An arginine at the edge of the epitope gives this site its most distinctive feature: it is the only target residue that forms a salt bridge with the starting antibody. Around it lie a short stretch of helix, a strand tyrosine and several loops rich in glycine, proline and cysteine. The target is a bacterial DUF6970 domain-containing protein, and the binder is an antibody Fv with a heavy chain (HC) and a light chain (LC). Every structure and every binding effect described here is inferred by computation; none has been observed in an experiment.

Target sequence: MYRLGILVFFLLLAGCSSGTQSENPKWVDRMIHQFESEPVGNPPQSIWRYEYQGQIVYYVPPQCCDQFSSLYDAGGDVICAPDGGLTGSGDGRCKDFISQRTAETLIWEDPGTR

Starting Fv, heavy chain then light chain: VH: EVKLQQSGAELARPGTSVKLSCKASGYTFTNYAMQWIKQRPGQGLEWIGAVSPKSGETRFSQKFKGKATLTADKSSSTAYMQLSSLSSEDSAVYFCARLSDYNNIDLAGVLAYWGQGTSVTVSA VL: DIVMTQSQKFMSTSIGDRVSITCKASQNVYGYLAWYQQKPGQSPKLLIYSTSNRYTGVPDRFIGSESGTDFTLTISNMQSEDLADYFCQQASGEYIAFGAGTKLELK

Residues are numbered sequentially along each chain, not by an antibody scheme. In the starting model, HC D106 makes the salt bridge to target R101. Beside it, HC I105 reaches into a largely hydrophobic patch formed by target Y59, P82, D83, F97 and I98. HC G109 pairs backbone to backbone with target G88. The HC Q35 side chain hydrogen-bonds to the backbone of target L86, and HC S52 hydrogen-bonds to D66. On the light chain, the Y32 side chain hydrogen-bonds to the backbone of target P82 and lies against K95 and I98. This Fv is the initial reference.

The first variant carries HC Y32I + HC A50M, in CDR-H1 and CDR-H2. It is predicted to diminish binding, so the reference stands. Y32 only grazes target D66, and isoleucine does the same. M50 gains contact with L86 and T87, where A50 had merely brushed L86, but HC A33 loses L86, and HC W47 and LC I96 both lose T87. The larger methionine may displace these neighbours, though the pair is not separated.

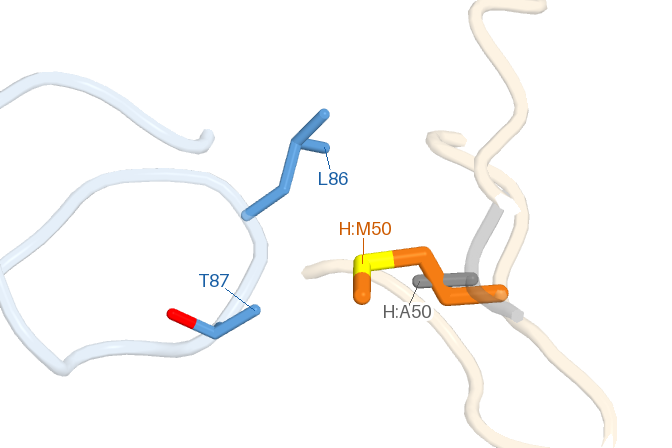
HC A50M beside target L86 and T87, with the old side chain in gray, the new one in orange and the target residues in blue. Only one of the repeated predictions is pictured each time, with dashes for its possible hydrogen bonds; the text follows the consensus of the predictions, so the two can differ.

The next variant combines HC Y32V in CDR-H1 with HC G109N in CDR-H3. Predicted affinity decreases sharply, and the reference is retained. V32 loses the slight contact with target D66. N109 still touches G88, but the backbone pairing that G109 made there is gone. Glycine's lack of a side chain probably suits this close approach, although the double change leaves the blame unassigned.

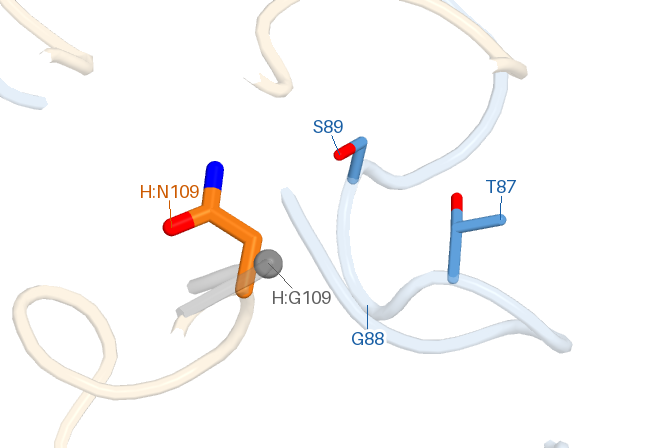
HC G109N near target T87, G88 and S89.

HC L99I is a single substitution in CDR-H3. It is predicted to boost binding, and the variant becomes the new reference. The contacts do not explain the gain: L99 rests against target T87, whereas I99 makes only light contact with T87 and G88. Both side chains are hydrophobic and equal in size, differing only in where they branch.

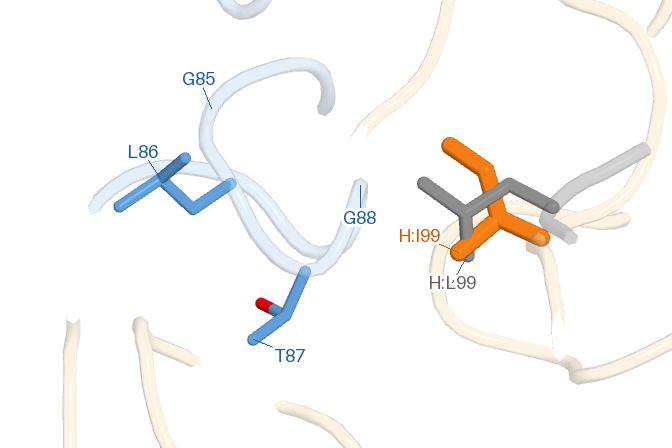
HC L99I near target G85, L86, T87 and G88.

HC Q35G + HC Y102W changes one residue in CDR-H1 and one in CDR-H3. The pair is expected to hurt binding badly, and the reference is unchanged. G35 has no side chain with which to keep the hydrogen bond to the backbone of target L86. W102 leaves P62 and C64, which Y102 had covered, and sits against P43 instead. The backbone bonds from HC A33 to D66 and between HC G109 and G88 also disappear, while HC S55 gains a hydrogen bond to D66. Losing the glutamine's polar group is a plausible contributor, but the tryptophan cannot be excluded.

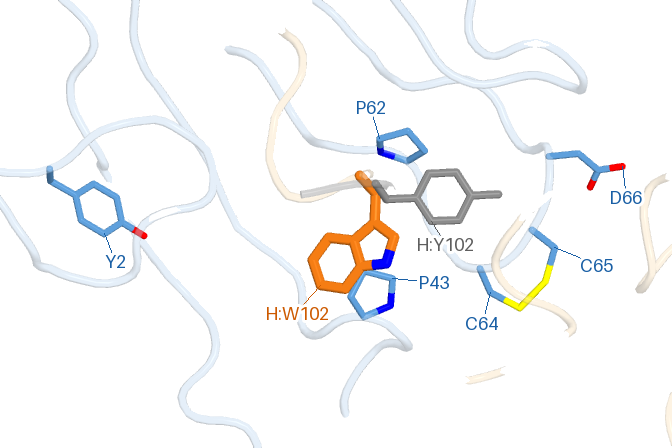
HC Y102W with target Y2, P43, P62, C64, C65 and D66.

HC E57I + LC S50M pairs a CDR-H2 position with one in CDR-L2. Predicted affinity decreases, and the reference is kept. E57 lies along target L86, and I57 scarcely meets it. M50 gains a contact with I98 that S50 had only approached. Against that gain, three hydrogen bonds vanish: HC A33 to D66, HC G109 to G88, and LC Y32 to the backbone of P82. The added hydrophobic contact apparently does not repay those polar losses.

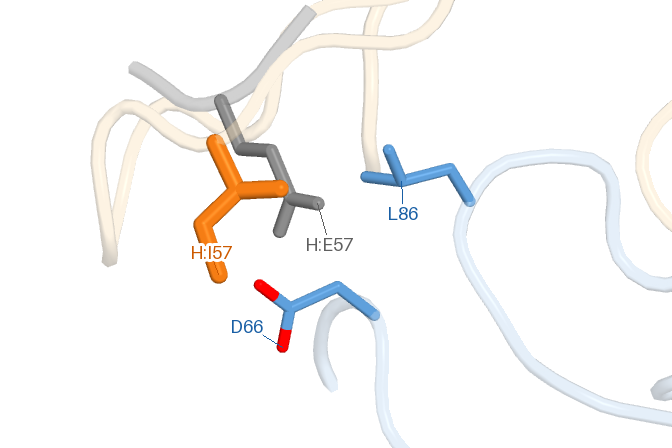
HC E57I beside target D66 and L86.

HC I105E + HC G109Q places two larger polar changes in CDR-H3. The variant is predicted to diminish binding severely, and the reference remains. The model no longer settles on a trustworthy placement of the antibody, so no new contacts can be read from it. In the reference, I105 fills the patch around target Y59, F97 and I98, and G109 pairs with G88. A charged glutamate is a poor match for that mostly hydrophobic patch, which may account for part of the loss.

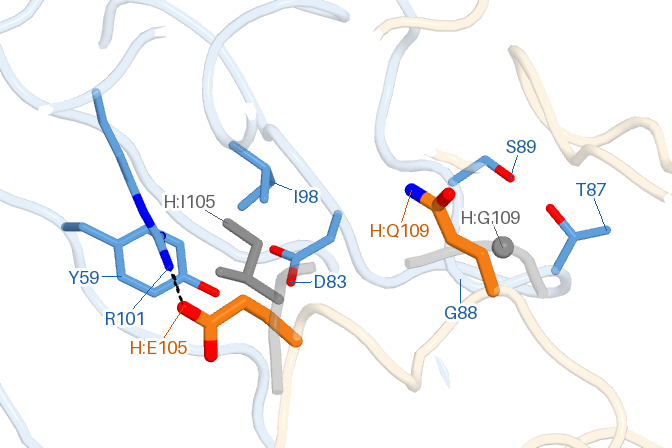
HC I105E and HC G109Q, with target Y59, D83, T87, G88, S89, I98 and R101.

HC A108E stands alone, also in CDR-H3. It is expected to hurt binding greatly, and the reference does not change. A108 lies lightly against target P82, D83, G88, S89 and I98. With glutamate there, the modelled complex again lacks a dependable arrangement. The likely problem is a bulky negative charge placed close to the acidic D83.

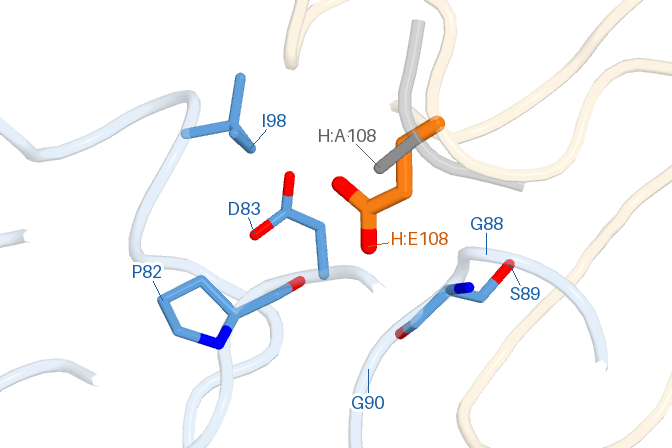
HC A108E near target P82, D83, G88, S89, G90 and I98.

HC R59L + HC N103Y joins a CDR-H2 substitution to one in CDR-H3. Binding is predicted to weaken, leaving the reference in place. R59 lies against target L86, while L59 makes only glancing contact with L86 and T87. Y103 finds P43, where N103 had no lasting partner. The backbone bond to T87 passes from LC G93 to LC E94. The shorter leucine may cover L86 less well, but the contribution of Y103 is unresolved.

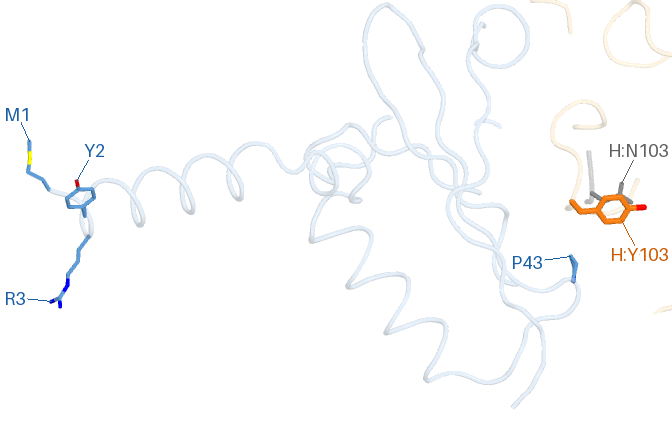
HC N103Y near target M1, Y2, R3 and P43.

HC N104S + LC Y30N alters CDR-H3 and CDR-L1 together. Predicted affinity increases, and this variant takes over as the reference. Neither N104 nor S104 holds a target contact. Y30 covers target K95 and D96, and N30 gives that contact up. Nearby, LC E94 gains a backbone hydrogen bond to S89 as LC G93 loses its bonds to T87 and S89. This exchange does not clearly account for the improvement, which cannot be assigned to either substitution.

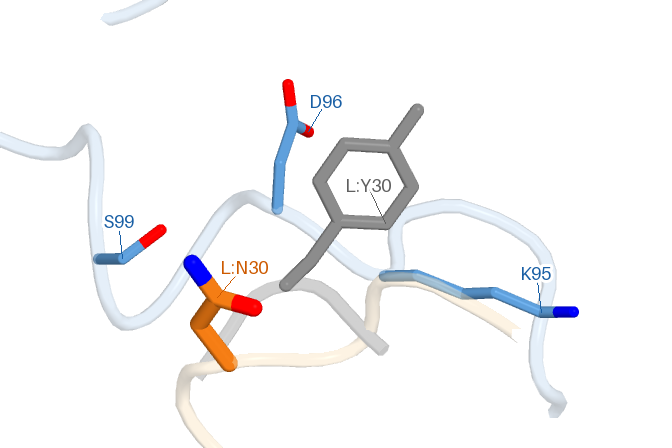
LC Y30N near target K95, D96 and S99.

LC G31P is a lone change in CDR-L1. It is predicted to leave binding essentially unchanged, and the reference is not replaced. P31 presses against target I98 and S99, which G31 only skims. The backbone bond to S89 moves from LC E94 to LC A91, and LC S92 meets K95. The extra contact brings no predicted benefit.

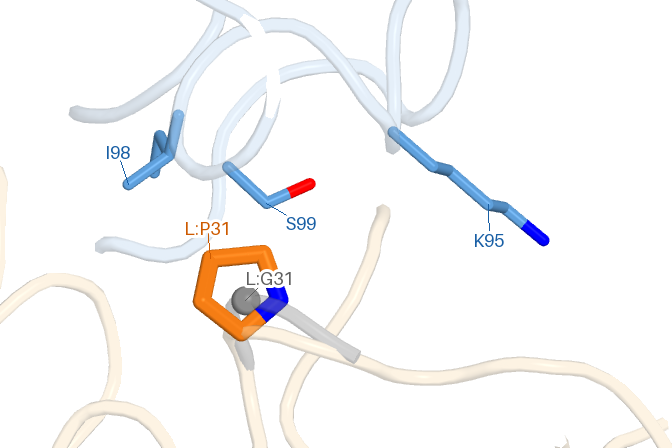
LC G31P beside target K95, I98 and S99.

HC K54S + LC Y32F changes CDR-H2 and CDR-L1. This variant is expected to hurt binding, so the reference persists. S54 stays against target C65, as K54 does. F32 keeps S89 and I98 but loses K95 and the side-chain hydrogen bond to the backbone of P82. HC N31 also loses C64, while LC S92 gains a backbone bond to S89. Phenylalanine lacks tyrosine's hydroxyl, a likely reason for part of the decline.

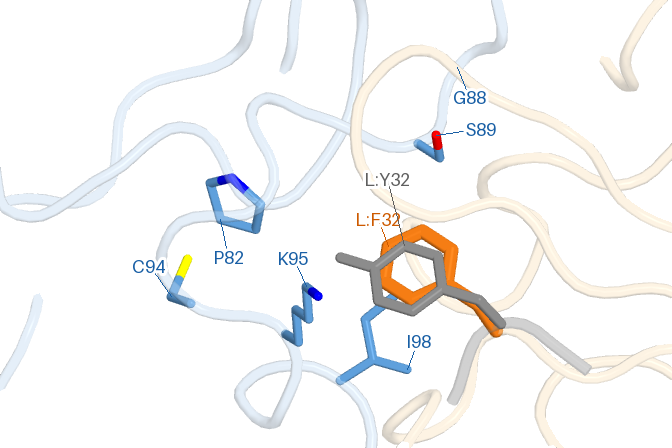
LC Y32F near target P82, G88, S89, C94, K95 and I98.

LC Q27I + LC S50W puts hydrophobic side chains in CDR-L1 and CDR-L2. Predicted affinity decreases, and the reference holds. Q27 hydrogen-bonds to target K95; I27 merely brushes it. W50 gains I98 and S99, LC N30 meets K95, and LC G93 gains backbone bonds to T87 and S89. Yet HC I105 loses P82 and F97, and HC G109 loses its pairing with G88. The bulk of tryptophan may disturb the heavy chain's fit, but isoleucine could contribute too.

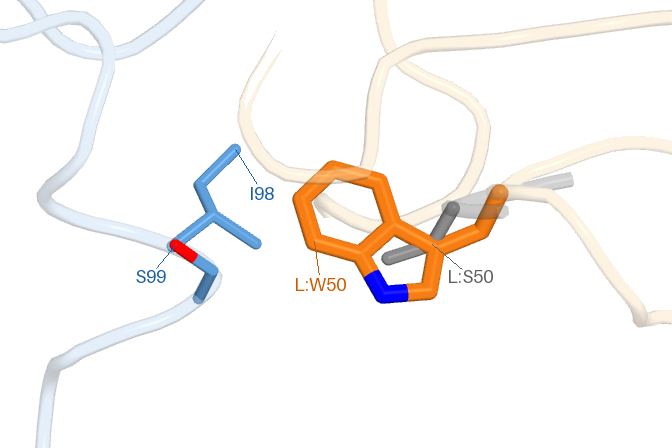
LC S50W against target I98 and S99.

HC I105L + HC G109P returns to two CDR-H3 positions. The combination is predicted to diminish binding by a large margin, and the reference is retained. L105 holds none of the contacts made by I105; HC L107 reaches target Y59 and D83 instead. P109 touches G88 and S89 without the former backbone pairing. Proline lacks a backbone N–H, which limits its hydrogen bonding, but the loss at 105 is entangled with this change.

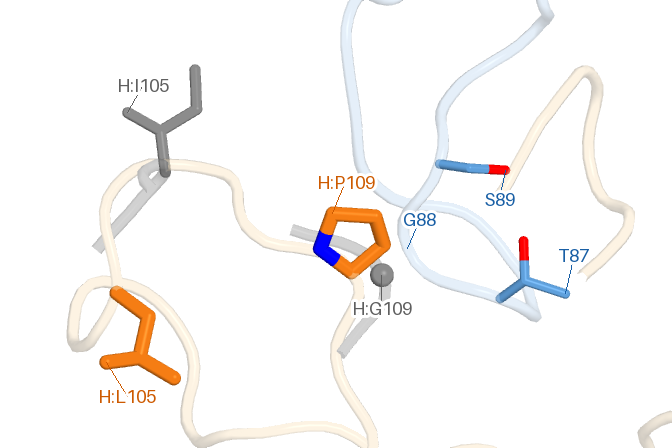
HC I105L and HC G109P near target T87, G88 and S89, with the old binder laid onto the new pose.

HC I99G + HC A108T modifies CDR-H3 at both ends. Binding is expected to suffer heavily, and the reference stays put. G99 loses the light contact that I99 makes with target T87 and G88. T108 gains contact with D83 and a side-chain hydrogen bond to the backbone of G88. However, HC G109 loses its pairing with G88, HC A33 its bond to D66, and HC I105 its contact with P82. The new bond evidently does not compensate, perhaps because threonine is larger than alanine.

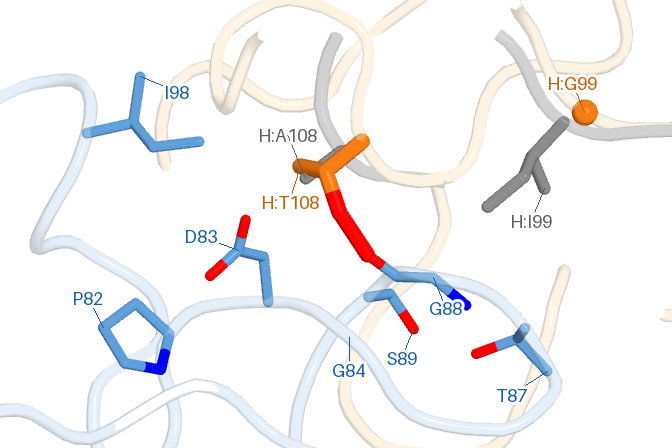
HC I99G and HC A108T, with target P82, D83, G84, T87, G88, S89 and I98.

HC K54H + LC Y95I spans CDR-H2 and CDR-L3. It is predicted to boost binding, and the variant becomes the reference. H54 keeps the contact that K54 makes with target C65, and I95 keeps Y95's slight contact with T87 and S89. With so little altered, the contacts give no clear reason for the gain, nor do they show which substitution matters.

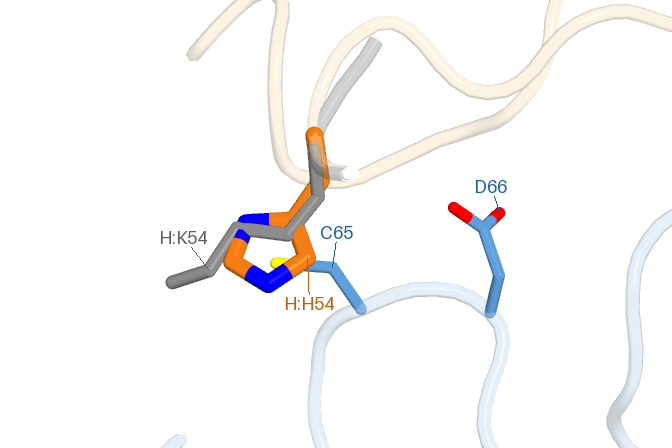
HC K54H beside target C65 and D66.

HC S100A removes a hydroxyl in CDR-H3. Predicted affinity stays about level, and the reference is not replaced. Neither S100 nor A100 has a lasting target contact, which fits the neutral result.

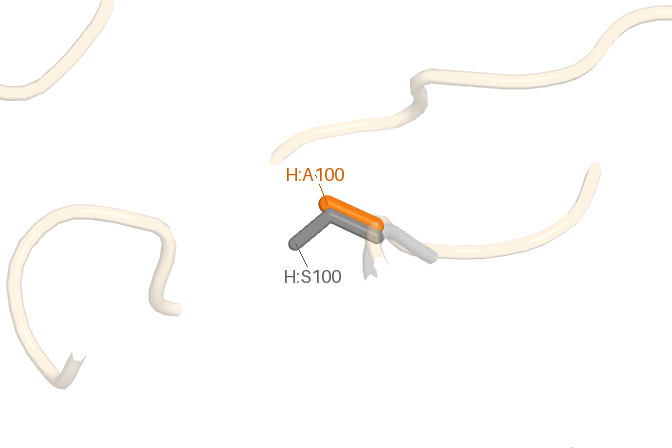
HC S100A, with no target residue close enough to be drawn.

The overall best is therefore the variant that added HC K54H + LC Y95I. It also carries HC L99I, HC N104S and LC Y30N, and its predicted affinity is far above that of the starting Fv.

Best Fv, heavy chain then light chain: VH: EVKLQQSGAELARPGTSVKLSCKASGYTFTNYAMQWIKQRPGQGLEWIGAVSPHSGETRFSQKFKGKATLTADKSSSTAYMQLSSLSSEDSAVYFCARISDYNSIDLAGVLAYWGQGTSVTVSA VL: DIVMTQSQKFMSTSIGDRVSITCKASQNVNGYLAWYQQKPGQSPKLLIYSTSNRYTGVPDRFIGSESGTDFTLTISNMQSEDLADYFCQQASGEIIAFGAGTKLELK

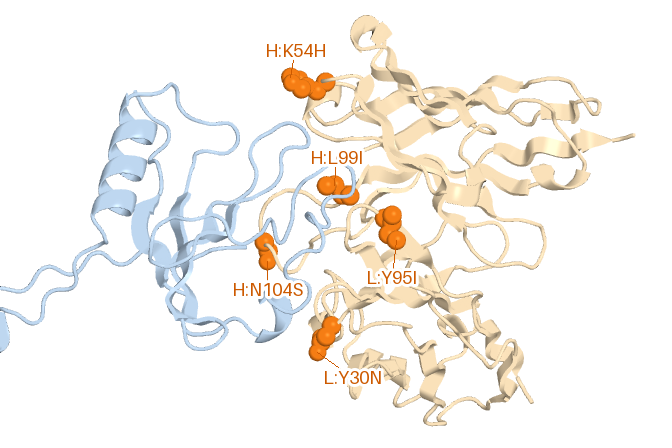
The whole complex, with the target in pale blue, the binder in pale orange and the side chains that differ from the start as orange spheres.

The predictions favor a binder anchored by CDR-H3. At HC 105, isoleucine fits the patch around target Y59, P82, F97 and I98; glutamate and leucine both fare far worse, though each was tested alongside a change at 109. HC 109 favors glycine, which pairs with G88: asparagine, glutamine and proline all appear in strongly weakened variants, each with a second substitution. HC 108 favors small alanine. Glutamate alone is heavily penalized there, while threonine's poor result is shared with I99G. At HC 99, isoleucine is favored over leucine by a direct comparison. HC D106 keeps its salt bridge to R101 in the best model, but no substitution tests it.

Around this core, polar side chains that reach the target deserve care. HC Q35 bonds to the backbone of L86, LC Y32 to the backbone of P82, and LC Q27 to K95; variants losing these bonds are predicted to bind less well, always with another change present. HC E57 and R59 both cover L86, and their hydrophobic replacements also occur in weaker pairs. HC 54 can keep its contact with C65 as lysine, serine or histidine, with histidine present in the best design.

Extra contact is not a reliable goal. Larger side chains at HC 50 and LC 50 gain contacts within variants that are predicted to be weaker, and LC G31P gains them without benefit. The predictions therefore favor preserving the close backbone fit at G88 and the hydrophobic fit of I105, while avoiding bulk or negative charge at HC 108.